# Substitutions in a minibinder against the toxin RelE

The target is the addiction module toxin RelE from Akkermansiaceae.

Target sequence: MSKWNIIEAAQYHRDLKKMLKKYPRETRQMLVNLVRYREALEGCDNPLLLVQFPFVHRETSGCHALTQQPLSSAAQTRLYLYCHIDEHNLHLICLGDKHSQPGDNRFCSEYVKNLKS

Starting binder sequence: MTKKEFKEKIKKILAANPDLSEVIKRFLNFLLNDDDDDDDEDYSDELLEEIKELVKEVKKMRKERQ

In silico complex, binder last:
Amino acid sequence: MSKWNIIEAAQYHRDLKKMLKKYPRETRQMLVNLVRYREALEGCDNPLLLVQFPFVHRETSGCHALTQQPLSSAAQTRLYLYCHIDEHNLHLICLGDKHSQPGDNRFCSEYVKNLKS
Amino acid sequence: MTKKEFKEKIKKILAANPDLSEVIKRFLNFLLNDDDDDDDEDYSDELLEEIKELVKEVKKMRKERQ
């Protein structure tokens, strides 16, 4: 059915475990949006158009960052799930909050670079 | 609840919902295969309720698409 493969980095798993324990509601909301993103990717001719979703942010590395949207006033933090589209692979790279963004973006840049080698 | 009790409930959710999104199936299997040394209180009733809500929301999205 699907032509898309999901590839999960070890860092994503470590981050997911941490954020699920610390921010279970926010993690749930982000995962719902990941499902929306994955389903939209299935029907999309140009994955770059997915940035039109309000929960999708484009990073300079070429990665997309998915958040929990809408952001409720009860939310303790805004989470960012970093992913990358390469051929028919959706890579789930890492997950963080606003304070970890610089490190997360560096990790994503290295991940994408190593993917091409 | 205990880690064992939590995983048993996750197994039941997965078995009852064979047609869930691959994203969610991967997430639930991740929880089942978690080799965490943390104590049992990390698996609260609140966490389980959030997971149940996740599954409910995803099933609703799929139903609405059809």
């Amino acid at each position: 059915m699907s032509k898309w493969n999901i590839i999960e980095a070890a860092q994503y798993h470590r981050d997911l475990k941490k954020m699920l324990k610390k921010y279970p509601r926010e993690t749930r909301q982000m995962l719902v949006n990941l499902v929306r993103y994955r389903e939209a990717l299935e029907g999309c001719d140009n994955p770059l158009l997915l940035v039109q979703f309000p929960f999708v942010h484009r990073e300079t590395s070429g990665c997309h960052a998915l958040t929990q949207q809408p952001l409720s006033s009860a939310a303790q933090t805004r989470l960012y799930l970093y992913c990358h589209i390469d051929e028919h692979n959706l890579h789930l790279i890492c997950l963080g909050d606003k304070h970890s963004q610089p490190g997360d973006n560096r990790f994503c840049s290295e991940y994408v670079k190593n993917l091409k080698s | 609840m205990t880690k064992k009790e939590f995983k048993e409930k996750i197994k039941k959710i997965l078995a009852a919902n064979p047609d869930l999104s691959e994203v969610i199936k991967r997430f639930l299997n991740f929880l089942l295969n978690d080799d965490d040394d943390d104590d049992d209180e990390d698996y609260s009733d609140e966490l389980l309720e959030e997971i149940k809500e996740l599954v409910k929301e995803v099933k609703k999205m799929r139903k609405e698409r059809q």

Every structure and outcome here is a computed prediction, not a laboratory measurement.

## Candidate 1: p.Val23Leu, p.Phe30Lys, p.Glu50Arg

If the starting binder is given p.Val23Leu, p.Phe30Lys and p.Glu50Arg, it will likely bind far worse, so the start remains the working design. In binder helix 2, Leu23 keeps valine's contacts and adds target Ile6. Lys30 touches only target His13, whereas phenylalanine also covers Leu16 and Lys17. In binder helix 3, Arg50 gives up glutamate's salt bridges to target Arg25 and Arg28. Placing positive charges beside these basic target residues is a plausible cause, although no substitution is isolated.

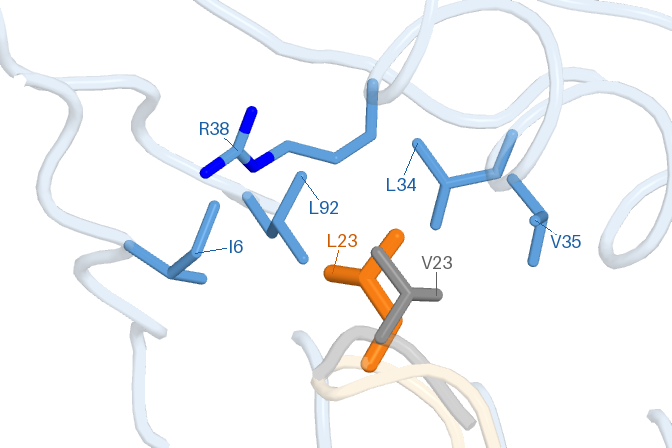
Binder p.Val23Leu, with the old side chain in gray, the new one in orange, and target Ile6, Leu34, Val35 and Arg38 in blue. The close-ups each come from a single predicted structure, whose polar contacts are dashed; some don't hold up in repeat predictions, and the text doesn't count them.

## Candidate 2: p.Phe27Tyr, p.Asp34Asn, p.Asp36Ser

Bearing p.Phe27Tyr, p.Asp34Asn and p.Asp36Ser, the binder is predicted to bind with about unchanged strength, and the working design stays. In helix 2, Tyr27 still rests against target Leu16 and Leu31 but leaves Leu20. Replacing the binder's loop aspartates removes their salt bridges to target Lys17. Those pairs may be worth little, as is common where water competes for the charges.

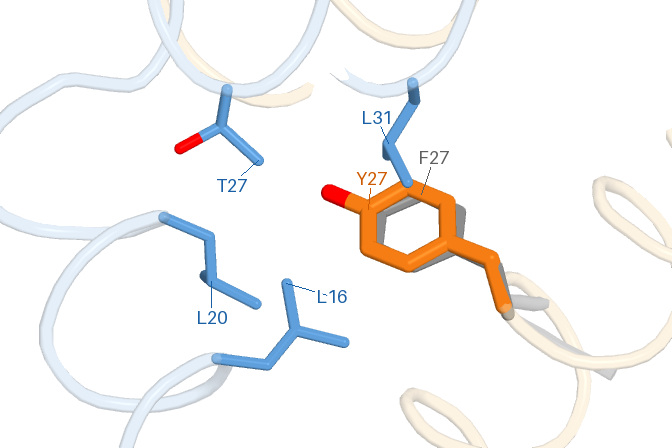
Binder p.Phe27Tyr with target Leu16, Leu20, Thr27 and Leu31.

## Candidate 3: p.Phe30Asn, p.Glu53Gln, p.Arg65Tyr

With p.Phe30Asn, p.Glu53Gln and p.Arg65Tyr applied, binding is expected to be maintained, and the set is not kept. Binder Asn30 loses the ring's contacts with target Leu16 and Lys17 but hydrogen-bonds to Glu8 and His13, which may compensate. In helix 3, Gln53 stays against target Arg28, while Tyr65 only grazes target Glu39, arginine's salt-bridge partner.

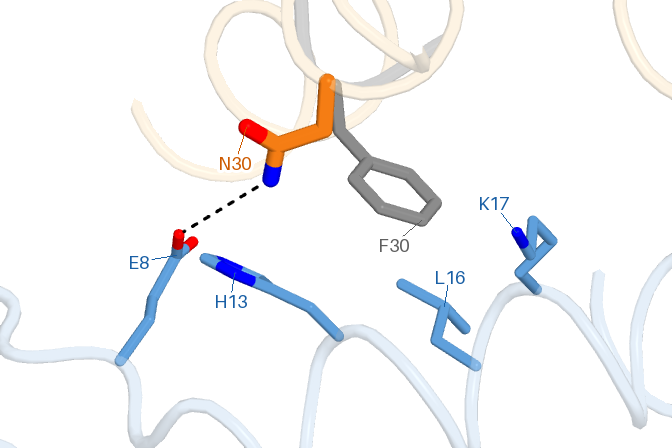
Binder p.Phe30Asn with target Glu8, His13, Leu16 and Lys17.

## Candidate 4: p.Val58Met

The modeled complex suggests that p.Val58Met does not appreciably change binding versus the working design, so valine stays. The longer side chain in helix 3 reaches target Val32 as well as Val35, but binder Met61 loses its contact with Val35. Nonpolar contact seems to be redistributed with little net gain.

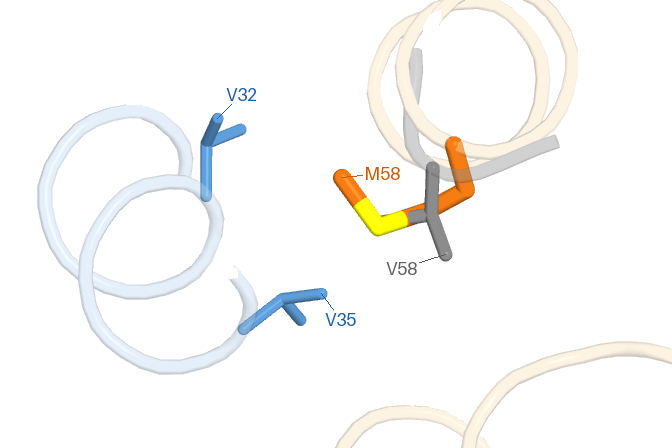
Binder p.Val58Met with target Val32 and Val35.

## Candidate 5: p.Phe30Met

The p.Phe30Met variant is much like the working design in predicted binding and is not adopted. Methionine keeps phenylalanine's contacts with target His13 and Leu16 and drops Lys17. As the asparagine variant also suggests, this position does not appear to need an aromatic ring.

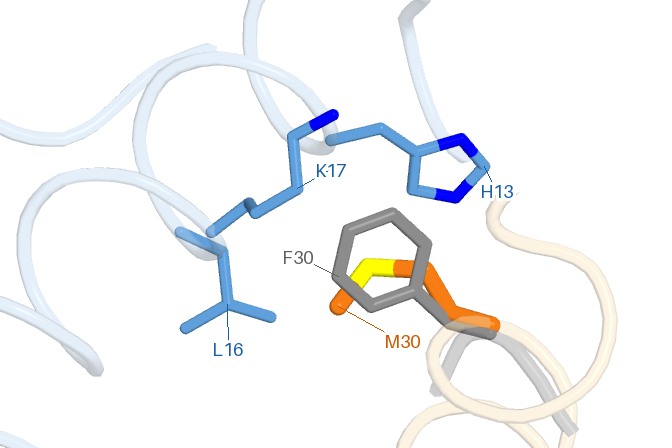
Binder p.Phe30Met with target His13, Leu16 and Lys17.

## Candidate 6: p.Phe27Lys

For p.Phe27Lys, predicted binding is far lower, and phenylalanine is retained. Binder Phe27 lies on a hydrophobic patch of target Leu16, Leu20 and Leu31. Lysine hydrogen-bonds to the backbone of target His13 but no longer reaches Leu31, and binder Phe30 separates from target Leu16. The likely cost is stripping water from a charged group among leucines, which the hydrogen bond does not repay. This fits the tolerance of uncharged, aromatic tyrosine in candidate 2.

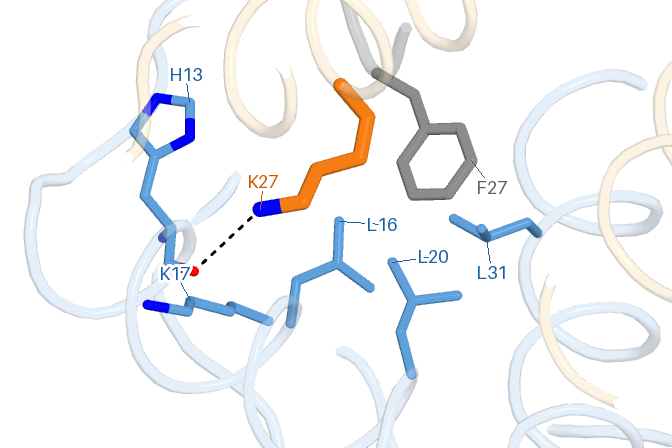
Binder p.Phe27Lys with target His13, Leu16, Leu20 and Leu31.

## Candidate 7: p.Leu54Met

If the binder is given p.Leu54Met, it will likely bind no differently, so leucine stays. From helix 3, either side chain lies against target Arg28 and Leu31. Both are nonpolar and similar in volume, which probably makes them interchangeable here.

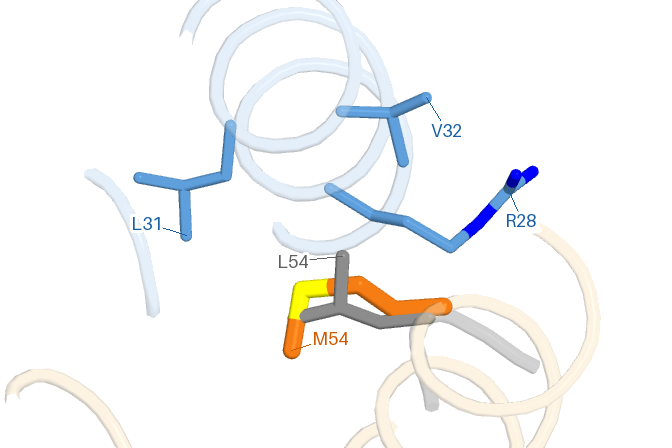
Binder p.Leu54Met with target Arg28, Leu31 and Val32.

## Candidate 8: p.Arg65Lys

Bearing the p.Arg65Lys substitution, the binder has essentially unchanged computed affinity, and arginine remains. Lysine preserves the positive charge near the binder's C terminus and forms the same salt bridge with target Glu39.

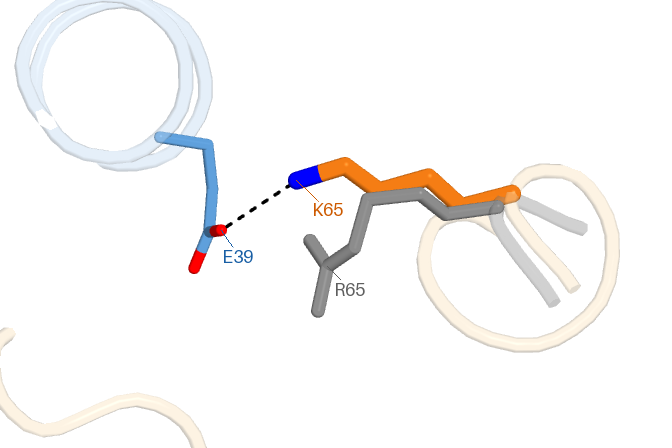
Binder p.Arg65Lys with target Glu39.

## Candidate 9: p.Ile24Trp, p.Phe27Ile, p.Asp36Gln

With p.Ile24Trp, p.Phe27Ile and p.Asp36Gln applied, binding is predicted to be greatly reduced, and the set is dropped. In helix 2, Trp24 extends beyond isoleucine's partner, target Val35, to Leu31 and Val32. Meanwhile, binder Leu54 and Val58 lose their respective contacts with target Leu31 and Val35. Binder Ile27 no longer reaches target Leu20, and binder Gln36 lets go of target Lys17.

Bulky tryptophan may crowd out helix 3, and isoleucine may fill the leucine patch less well than a ring. The effects cannot be separated, though losing binder Asp36 is tolerated in candidate 2.

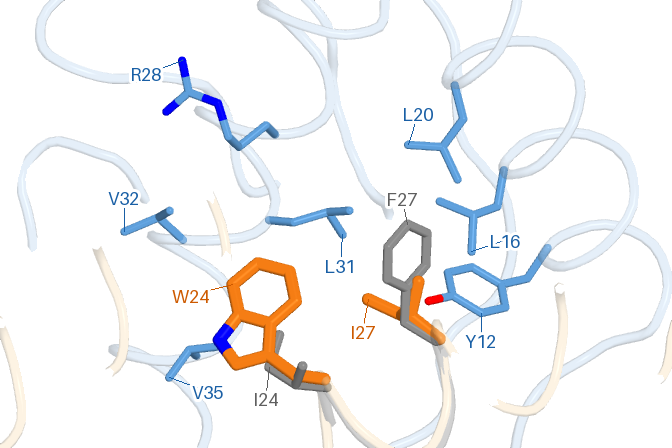
Binder p.Phe27Ile and p.Ile24Trp with target Leu16, Leu20, Leu31, Val32 and Val35.

## Candidate 10: p.Leu47Val

The modeled complex suggests that p.Leu47Val tightens binding, and this candidate becomes the working design. In helix 3, leucine touches target Leu20, while valine touches both Leu20 and Pro24. The shorter, branched side chain may sit more snugly on this nonpolar surface. Elsewhere, binder Phe30 loses target Leu16, and binder Arg26 gains a salt bridge to target Glu8. That bridge also appears in candidates that bring no improvement, so it is unlikely to explain the gain alone.

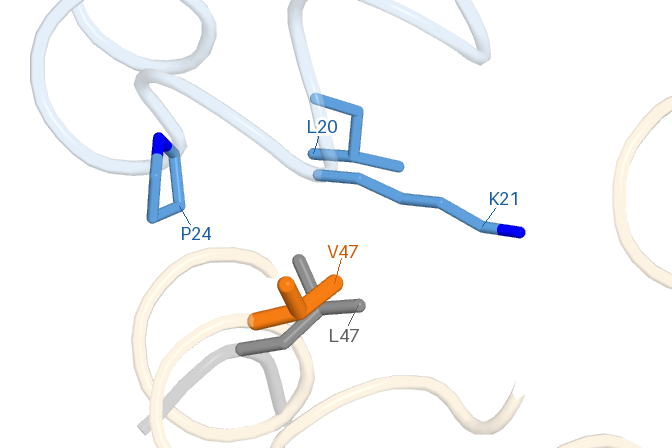
Binder p.Leu47Val with target Leu20, Lys21 and Pro24.

## Candidate 11: p.Arg26His, p.Glu53Trp, p.Arg65Leu

The variant with p.Arg26His, p.Glu53Trp and p.Arg65Leu is predicted to bind about as well as the new working design and is not kept. In helix 2, His26 replaces the salt bridge to target Glu8 with a hydrogen bond and loses target Ile6, including a backbone hydrogen bond. Binder Trp53 still leans on target Arg28, and binder Leu65 touches target Glu39 without pairing charges. Nearby adjustments, such as binder Val23 reaching target Ile6, may offset the losses.

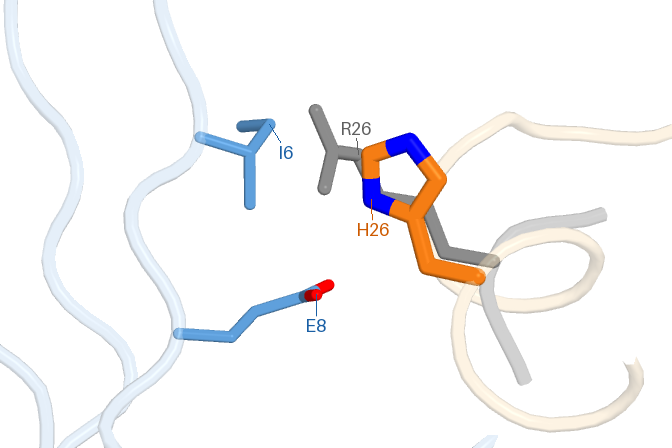
Binder p.Arg26His with target Ile6 and Glu8.

## Candidate 12: p.Asp37Glu

For p.Asp37Glu, computed binding is steady, and aspartate stays. Neither side chain makes lasting contact with the target from this loop position, and the charge is conserved, which probably explains the lack of effect.

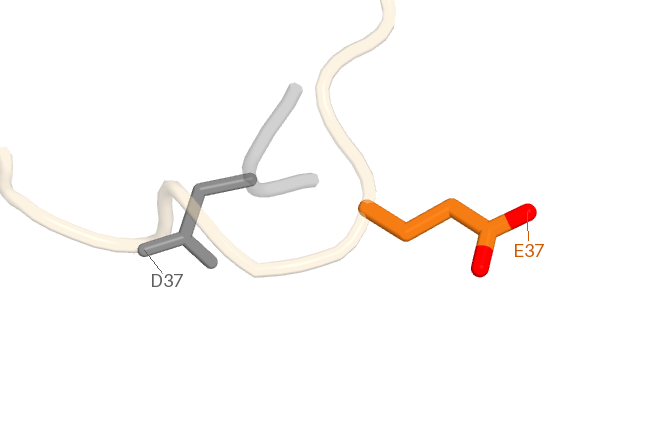
Binder p.Asp37Glu, with no target residue near enough to draw.

## Candidate 13: p.Glu50Gln

If the binder is given p.Glu50Gln, it is expected to bind about the same, so the working design is unchanged. Like glutamate, glutamine lies along target Pro24, Arg25 and Arg28, but a hydrogen bond to Arg28 replaces the salt bridges to both arginines. A negative charge thus appears optional here. Any harm from binder Arg50 in candidate 1 would more plausibly come from its positive charge or size.

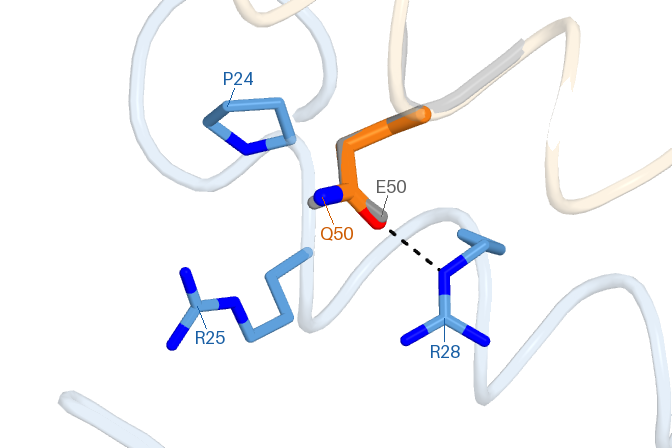
Binder p.Glu50Gln with target Pro24, Arg25 and Arg28.

## Candidate 14: p.Glu53Lys, p.Leu54Glu, p.Arg65His

Bearing p.Glu53Lys, p.Leu54Glu and p.Arg65His, the binder is predicted to bind less strongly, and the set is discarded. Binder Lys53 still meets target Arg28, and binder Glu54 still meets target Arg28 and Leu31. Binder His65 loses the salt bridge to target Glu39, a loss tolerated in other candidates. The contacts alone therefore explain little. Lysine may repel the target arginine, or glutamate may be poorly solvated against the target leucine, but neither is tested alone.

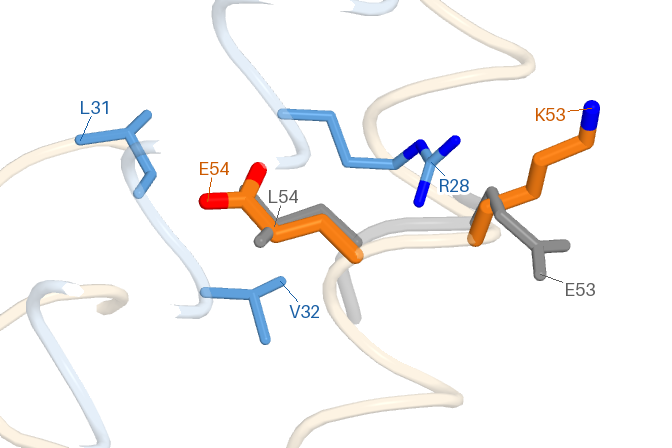
Binder p.Leu54Glu and p.Glu53Lys with target Arg28, Leu31 and Val32.

## Candidate 15: p.Glu50Gln, p.Met61Glu, p.Arg62Ala

With p.Glu50Gln, p.Met61Glu and p.Arg62Ala applied, predicted binding is enhanced, and all three join p.Leu47Val in the working design. Binder Gln50 again hydrogen-bonds to target Arg28. Farther along helix 3, Glu61 trades methionine's packing against target Val35 and Arg36 for a salt bridge with Arg36. Binder Ala62 removes an arginine that only brushes target Glu39. Binder Glu46 gains a salt bridge to target Arg25, while binder Asp36 and Arg65 lose theirs.

Since p.Glu50Gln alone is neutral, the gain probably involves position 61, position 62 or the combination. Both of those substitutions make this end of the helix less positive, which may suit target Arg36.

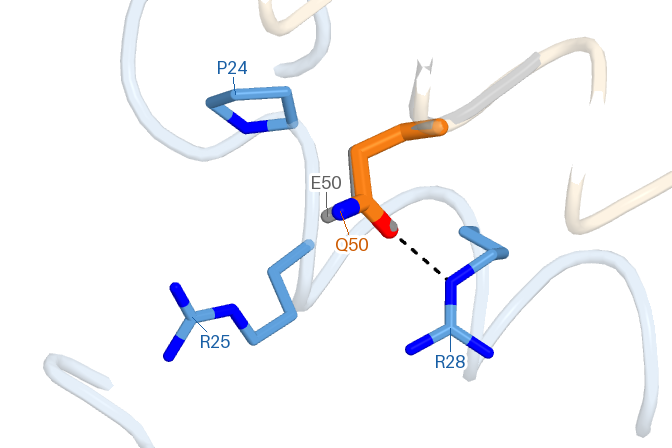
Binder p.Glu50Gln beside target Pro24, Arg25 and Arg28.

## Candidate 16: p.Ser21Leu

The modeled complex suggests that p.Ser21Leu greatly loosens binding versus the working design, so serine stays. Binder Ser21, in the loop just before helix 2, touches target Val35. Leucine finds no stable contact, and the binder shifts on the target. Binder Glu22 loses target Ile6 and its salt bridge to Arg38, and binder Val23 loses target Leu34. Leucine may be too large for the site, or serine may stabilize the start of the helix, as it often does in proteins.

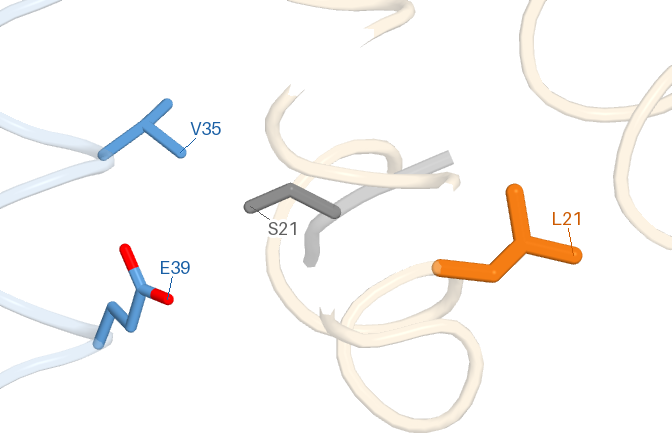
Binder p.Ser21Leu with target Val35 and Glu39.

## Final design: p.Leu47Val, p.Glu50Gln, p.Met61Glu, p.Arg62Ala

Candidate 15 is the best design overall. It is predicted to bind better than the start, and its interface is modeled with confidence.

Final binder sequence: MTKKEFKEKIKKILAANPDLSEVIKRFLNFLLNDDDDDDDEDYSDEVLEQIKELVKEVKKEAKERQ

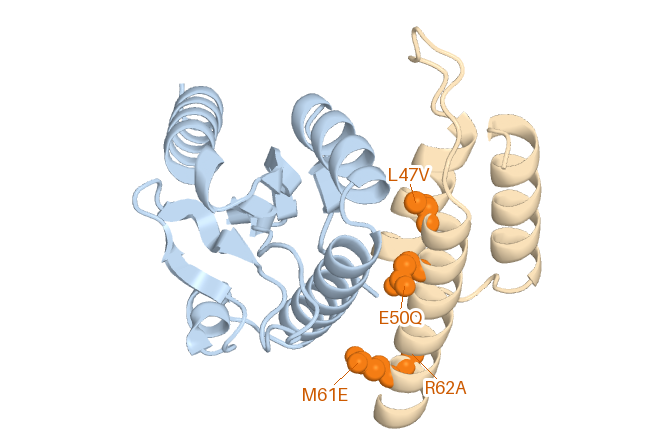
The whole final complex, with the target in pale blue, the binder in pale orange and side chains that differ from the start as orange spheres.

## What the predictions favor against RelE

The predictions favor a nonpolar center formed by binder helices 2 and 3. An aromatic ring at binder position 27 suits target Leu16, Leu20 and Leu31, while binder Val23, Ile24 and Val58 gather around target Val35. Valine is preferred to leucine at binder position 47, leucine or methionine serves at 54, and small serine is preferred to leucine at 21.

Around this center, the target's arginines are met by acidic or neutral polar side chains. Binder Glu46 pairs with target Arg25, binder Gln50 and Glu57 with target Arg28, and binder Glu61 with target Arg36. Several individual salt bridges appear dispensable, and binder positions 26, 30, 53 and 65 accept some variety.

The clearest things to avoid in the binder are lysine at 27 and leucine at 21, each of which sharply lowers predicted binding alone. With less certainty, because the substitutions come in groups, the predictions also disfavor a bulky ring at 24, loss of the ring at 27, a charge at 54, and positive side chains at 30, 50 or 53, facing the target's basic residues.